# Mutations in a minibinder against an Acinetobacter DUF2187 protein

The target is a DUF2187 domain-containing protein from Acinetobacter. Its site combines two strands and their connecting loop, rich in leucine, with nearby helical and loop segments that offer hydroxyl groups, lysines and further hydrophobic side chains.

Target sequence: MELESTEDFLIGDTVVLDTAVLSATLKPFEGIYNVLEVYENTVCVLIELGTLTLNKKFVRHATVAELHAKRRLTEAEHAVAEVS

Starting minibinder, 93 residues: GYIFNVIVLRDRNGNRLFSFLYEDGDEVTEIALGYDKNGRLLSAYVYYSEDDYEEVSWSELSESVRKAWIEYVKKNRGKPDFANVKVDAEELQ

Predicted complex (target, then binder):
Amino acid sequence: MELESTEDFLIGDTVVLDTAVLSATLKPFEGIYNVLEVYENTVCVLIELGTLTLNKKFVRHATVAELHAKRRLTEAEHAVAEVS
Amino acid sequence: GYIFNVIVLRDRNGNRLFSFLYEDGDEVTEIALGYDKNGRLLSAYVYYSEDDYEEVSWSELSESVRKAWIEYVKKNRGKPDFANVKVDAEELQ
């Protein structure tokens, strides 16, 4: 059995897509999405047009800043959001 | 070359869009293939950059890309997202 990353997903989780590797096809998917199904190596998320299934390594839980902004934030945007 | 990072988008009408990367040597190409609810190819796109893409026909894709996709689909036919996807129907008939 291959060990997964420390990040596990459950149905209903709020997530964002990490598109750094996936490039232009996923560019429009900058929102926060809900996990609908969890498989061994992939997750299915609800999007506006339907569903999107992709490898778990390209998905992460939304941060508090992202939940407030209601969208995926860049590294630079996260840095600004955490200034107190 | 080989196919990786396959993403499947399904819409409410049963259409599927497959987005993937194709690596051949040092070159990586992003390709998207759209299929209708009956598993027939509707559209193909080649991406040159984040905002720069071209719609192409199946025959305009390179032979190596076409072969790789056909093999990928056949290998993954046991998975629901790849059921009834008709690859290269003209060559199969």

All structures and binding effects described here are computed and would need confirming by experiment.

In the starting model, the binder's second strand pairs with the backbone of target Thr51 and Thr53, while its third to fifth strands face target Ser23, Ala24 and Thr25. Each trial mutates the running best and is compared with it.

## The sheet facing target Ser23 to Thr25

Trial 1, E30V, comes out far behind in the prediction. Binder Glu30, on the fourth strand, hydrogen bonds to target Ser23 and Thr25 and to the backbone of Ala24 and Thr25. Valine's short, nonpolar side chain can make none of these bonds, and the model no longer places the binder reliably.

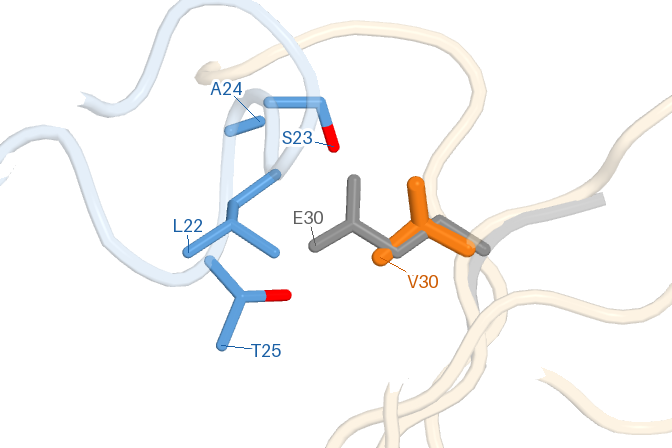
E30V laid onto the earlier pose, with the old side chain gray, the new one orange and target Leu22 to Thr25 blue. Only one of the repeated predictions is pictured each time, with dashes for its possible hydrogen bonds; the text counts only contacts that most of the models share.

Trial 2 pairs E30Q with E50R, and predicted binding is greatly reduced. Glutamine keeps glutamate's shape but loses its charge, while arginine puts a positive charge in a binder loop that lay against target Lys27. Either could be responsible, and the resulting complex is too uncertain to interpret.

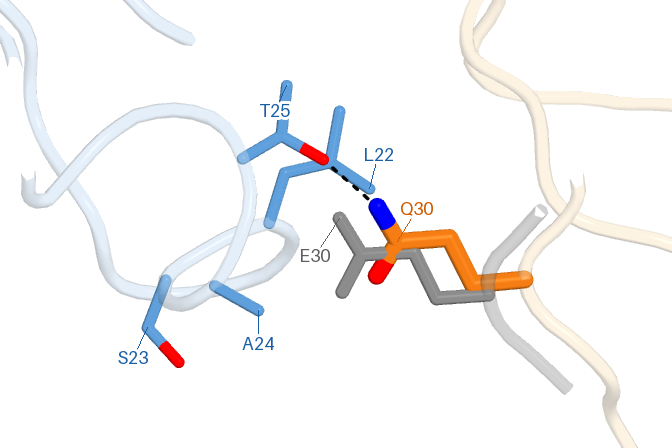
E30Q with target Leu22, Ser23, Ala24 and Thr25.

In trial 3, E30M is predicted to be severely damaging. Methionine has the reach that valine lacks, yet again no dependable binding arrangement emerges. This suggests that the site needs glutamate's polar end and that length alone is insufficient. The starting design remains the running best.

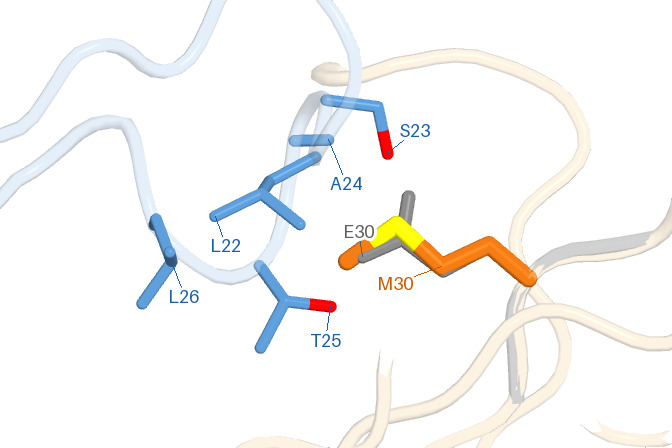
E30M superimposed on the earlier pose, beside target Leu22 to Leu26.

Trial 4, E23Q, leaves predicted binding essentially unchanged and is not kept. Binder position 23, on the third strand, has no lasting contact with the target as either residue, so removing its charge breaks no evident interaction.

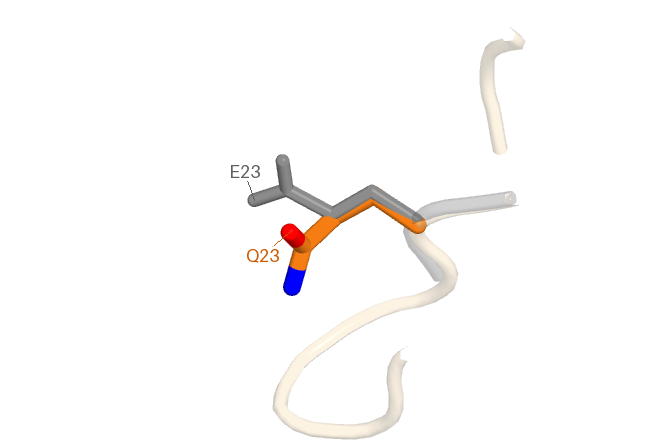
E23Q, with no target residue close enough to draw.

## The second strand and its flanking loops

Trial 5, N5D, comes out ahead in the prediction and becomes the running best. Binder Asn5 sits in a loop against target Phe58. Aspartate is nearly the same size and preserves that packing, while its negative charge adds a salt bridge to target Lys57, the likely source of the gain. Binder Ile7 also comes to rest on target Phe58.

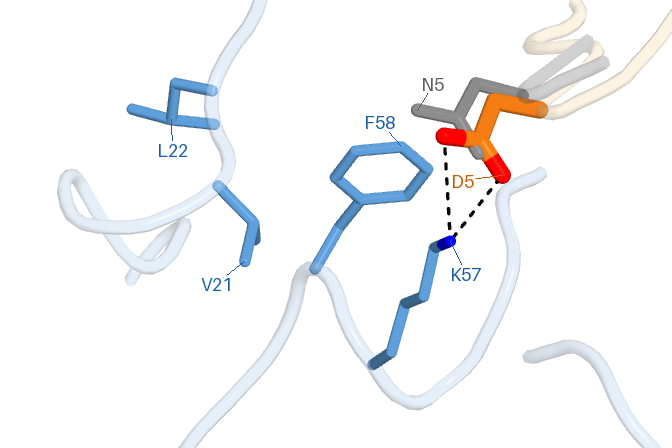
N5D with target Val21, Leu22, Lys57 and Phe58.

With R12F in trial 6, predicted binding is improved, and the mutation is carried forward. In the loop after the second strand, binder Arg12 lies against target Leu49 and hydrogen bonds to the backbone of target Glu48. Phenylalanine gives up that bond, retains a backbone pairing with Leu49, and packs against target Leu46, Leu49 and Gly50. An aromatic ring appears to suit this leucine-rich surface better than a charged side chain.

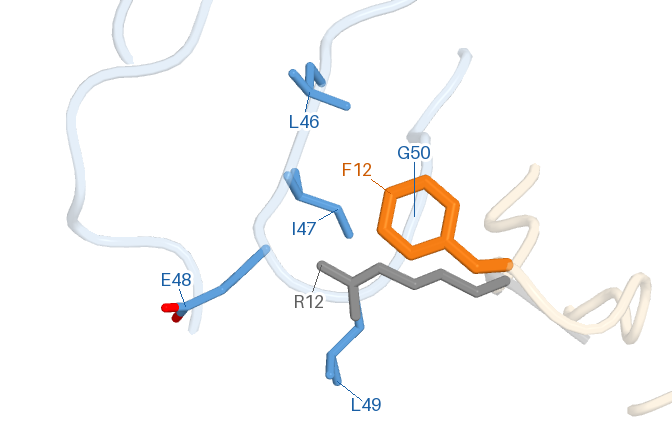
R12F with target Leu46 to Gly50.

Trial 7, L9H, is inferior by the score and is dropped. Binder Leu9 projects from the second strand onto target Ile47 and Leu52. Histidine touches both too, but its polar ring probably matches them less well. Elsewhere, binder Phe12 loses contact with target Leu46, while binder Tyr47 gains contact with target Thr25.

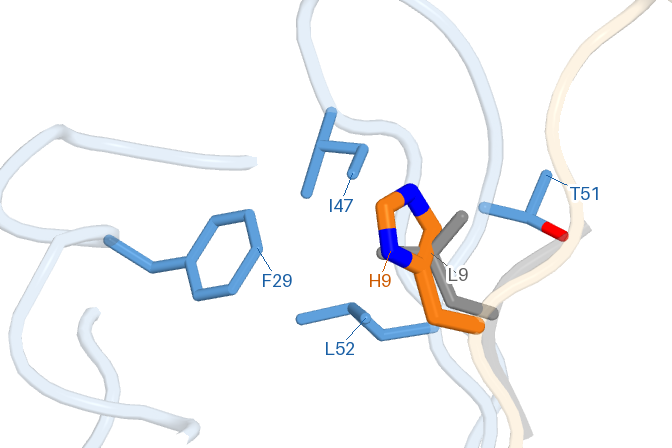
L9H with target Phe29, Ile47, Thr51 and Leu52.

## Charged contacts and neighboring strand positions

Trial 8 combines D5K and E30F, giving a design far less likely to bind, by the model. Lysine puts a like charge where binder Asp5 paired with target Lys57, and phenylalanine cannot reproduce the hydrogen bonds of binder Glu30. Both are plausible causes, but their effects cannot be separated. The binder's placement becomes uncertain, and neither mutation is kept.

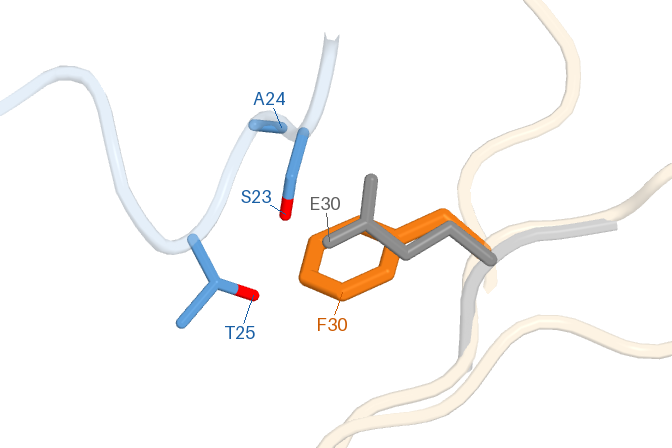
E30F overlaid on the earlier pose, with target Ser23, Ala24 and Thr25.

In trial 9, V8I with F18I is predicted to be tolerated, and the running best stands. Binder position 8 bonds to target Thr53 backbone to backbone, which either residue can do. Binder position 18, on the third strand, makes no persistent target contact before or after.

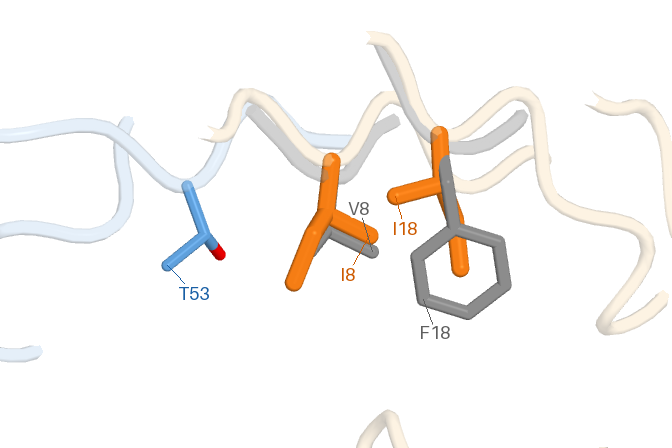
V8I and F18I with target Thr53.

Trial 10, D51P, comes out about level in the prediction and is not adopted. Proline removes the salt bridge between Asp51, in a binder loop, and target Lys27, and adds no stable contact in its place. That bridge therefore seems to contribute little.

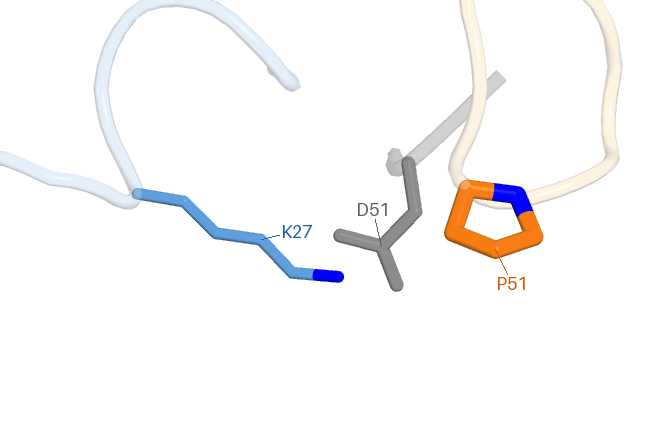
D51P with target Lys27.

Trial 11 joins V8I with L21H and is superior by the score, so both enter the running best. Binder Ile8 maintains the backbone bond to target Thr53. On the third strand, binder Leu21 has no regular target contact, whereas histidine just grazes target Leu22 and Ser23. The neutral result of trial 9 hints that L21H matters more, but neither mutation is tested alone, and such light contact does not explain the gain.

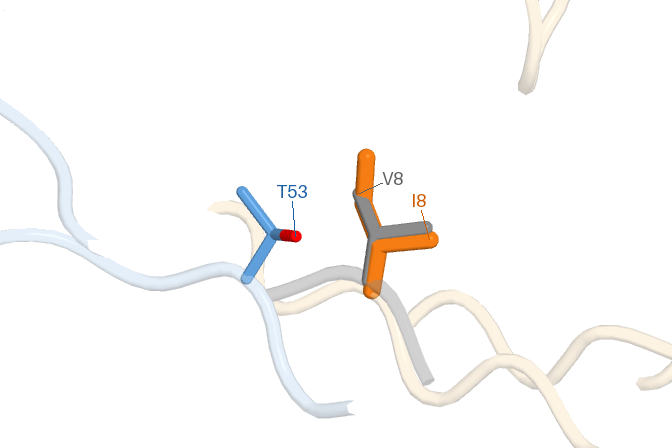
V8I with target Thr53.

## Positions outside the contact surface

Trial 12 introduces S62L and E71A, with predicted binding about unchanged. Binder Ser62 lies in a loop and Glu71 in the first helix, and neither they nor their replacements engage the target consistently. The pair is set aside.

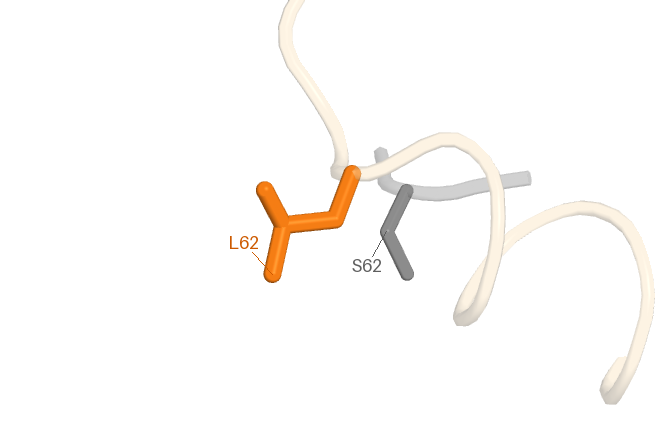
S62L, with no target residue within drawing range.

Y45K and P80E, in trial 13, are predicted to be tolerated but are not retained. These binder positions, on the fifth strand and in a loop, gain charges without finding partners on the target. Binder Leu9 loses a contact with target Phe29 at no apparent cost.

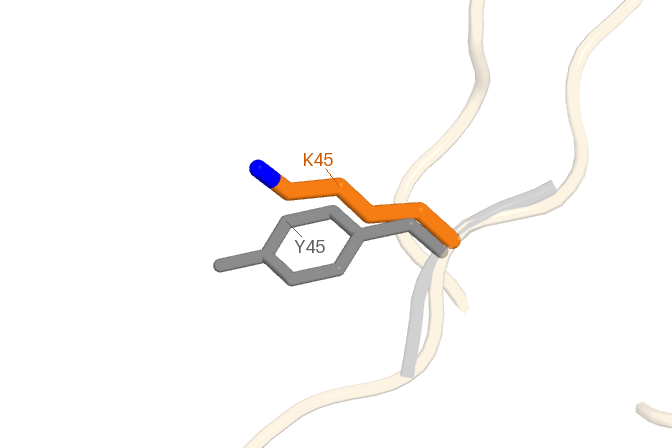
Y45K, with no target residue near enough to show.

Trial 14, E23R, is roughly equivalent by the score and is not kept. Reversing the charge at binder position 23, like neutralizing it earlier, creates no sustained target contact. Binder Glu50 newly touches target Ala24, without evident benefit.

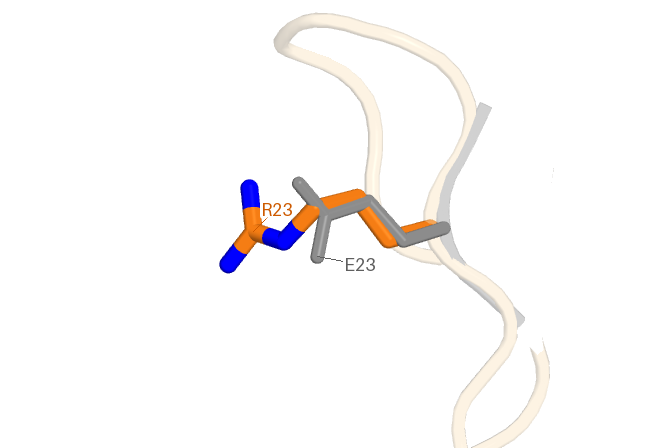
E23R, with no target residue close enough to appear.

In trial 15, S57K is about as likely to bind as the running best, by the model, and does not replace it. Neither serine nor lysine in this binder loop holds a contact with the target, which fits the neutral result.

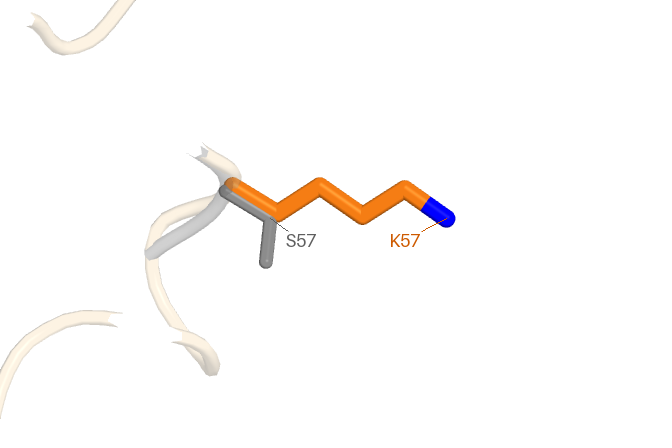
Binder mutation S57K, with no target residue near enough to draw.

## The surface around target Leu22 to Lys27, and outlying positions

Trial 16, E30T with E50D, comes out behind in the prediction and is discarded. Threonine has a hydroxyl but is short and uncharged, and it loses the contacts of binder Glu30 with target Ser23, Ala24 and Thr25. Where binder Glu50 only rested against target Lys27, Asp50 forms a salt bridge with it and touches target Ala24, while binder Asp51 loses its own bridge to that lysine. The setback is smaller than in the other Glu30 trials, though whether threonine or Asp50 softens it is unresolved.

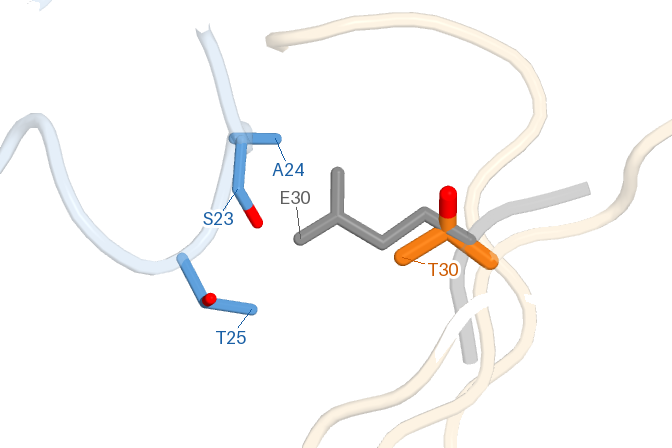
E30T with target Ser23, Ala24 and Thr25.

Trial 17 brings E71A and P80E together, and predicted binding is effectively unchanged. Neither the binder's helix position nor its loop position makes a stable target contact before or after. Binder His21 gains a hydrogen bond to the backbone of target Leu22, with no clear advantage, and the pair is not carried forward.

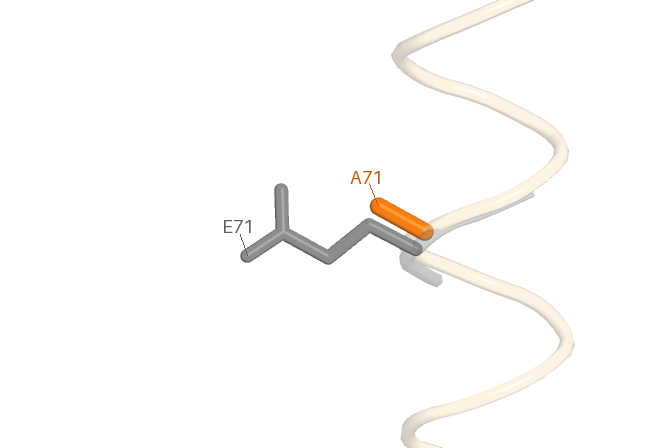
E71A, with no target residue in drawing range.

In trial 18, H21M is predicted to be tolerated, leaving the running best in place. Methionine packs against target Ser23, where histidine only brushes Leu22 and Ser23. The gain in trial 11 thus seems not to require histidine's particular chemistry.

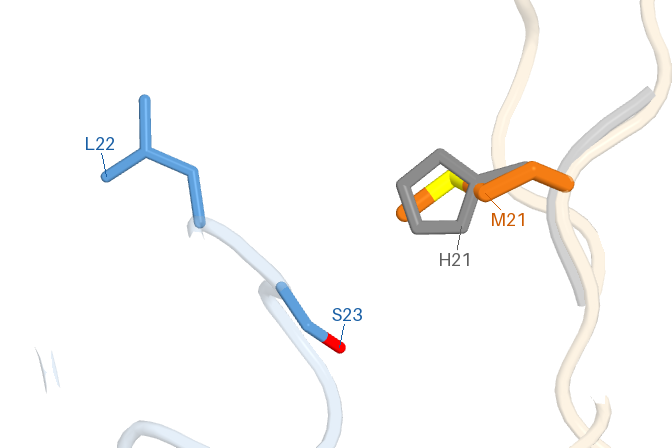
H21M with target Leu22 and Ser23.

## The whole interface

The best design overall comes from trial 11. It carries N5D, V8I, R12F and L21H, comes out far ahead of the starting design in the prediction, and has a confidently modelled interface.

Final sequence: GYIFDVIILRDFNGNRLFSFHYEDGDEVTEIALGYDKNGRLLSAYVYYSEDDYEEVSWSELSESVRKAWIEYVKKNRGKPDFANVKVDAEELQ

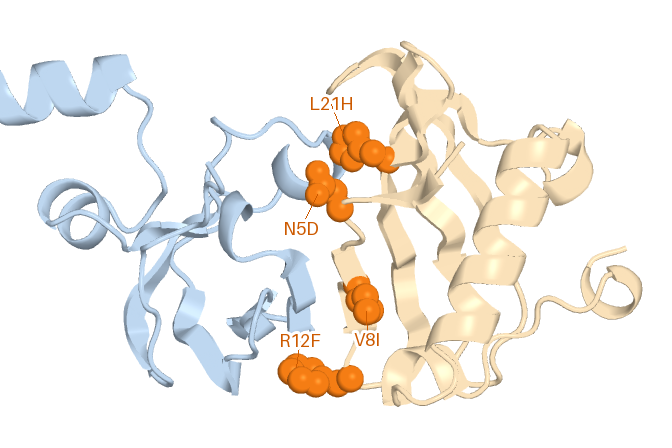
The final complex, with the target pale blue, the binder pale orange and side chains that differ from the start as orange spheres.

The predictions favor a binder whose backbone at positions 8, 10 and 12 pairs with target Thr53, Thr51 and Leu49, with hydrophobic side chains alongside. Binder Ile7 covers target Leu26, Leu54 and Phe58, and binder Leu9 meets target Phe29, Ile47 and Leu52. At binder position 12, phenylalanine is preferred to arginine against target Leu46 and Leu49.

They also favor two acidic binder residues: Glu30, hydrogen bonding to target Ser23 through Thr25, and Asp5, opposite target Lys57. Binder position 21 accepts histidine or methionine, the Asp51 salt bridge appears dispensable, and the mutations tried away from the interface offer no predicted gain. The changes to avoid are a polar ring at position 9, probably a positive charge at position 5, and above all the loss of Glu30, since every variant lacking it has reduced predicted binding.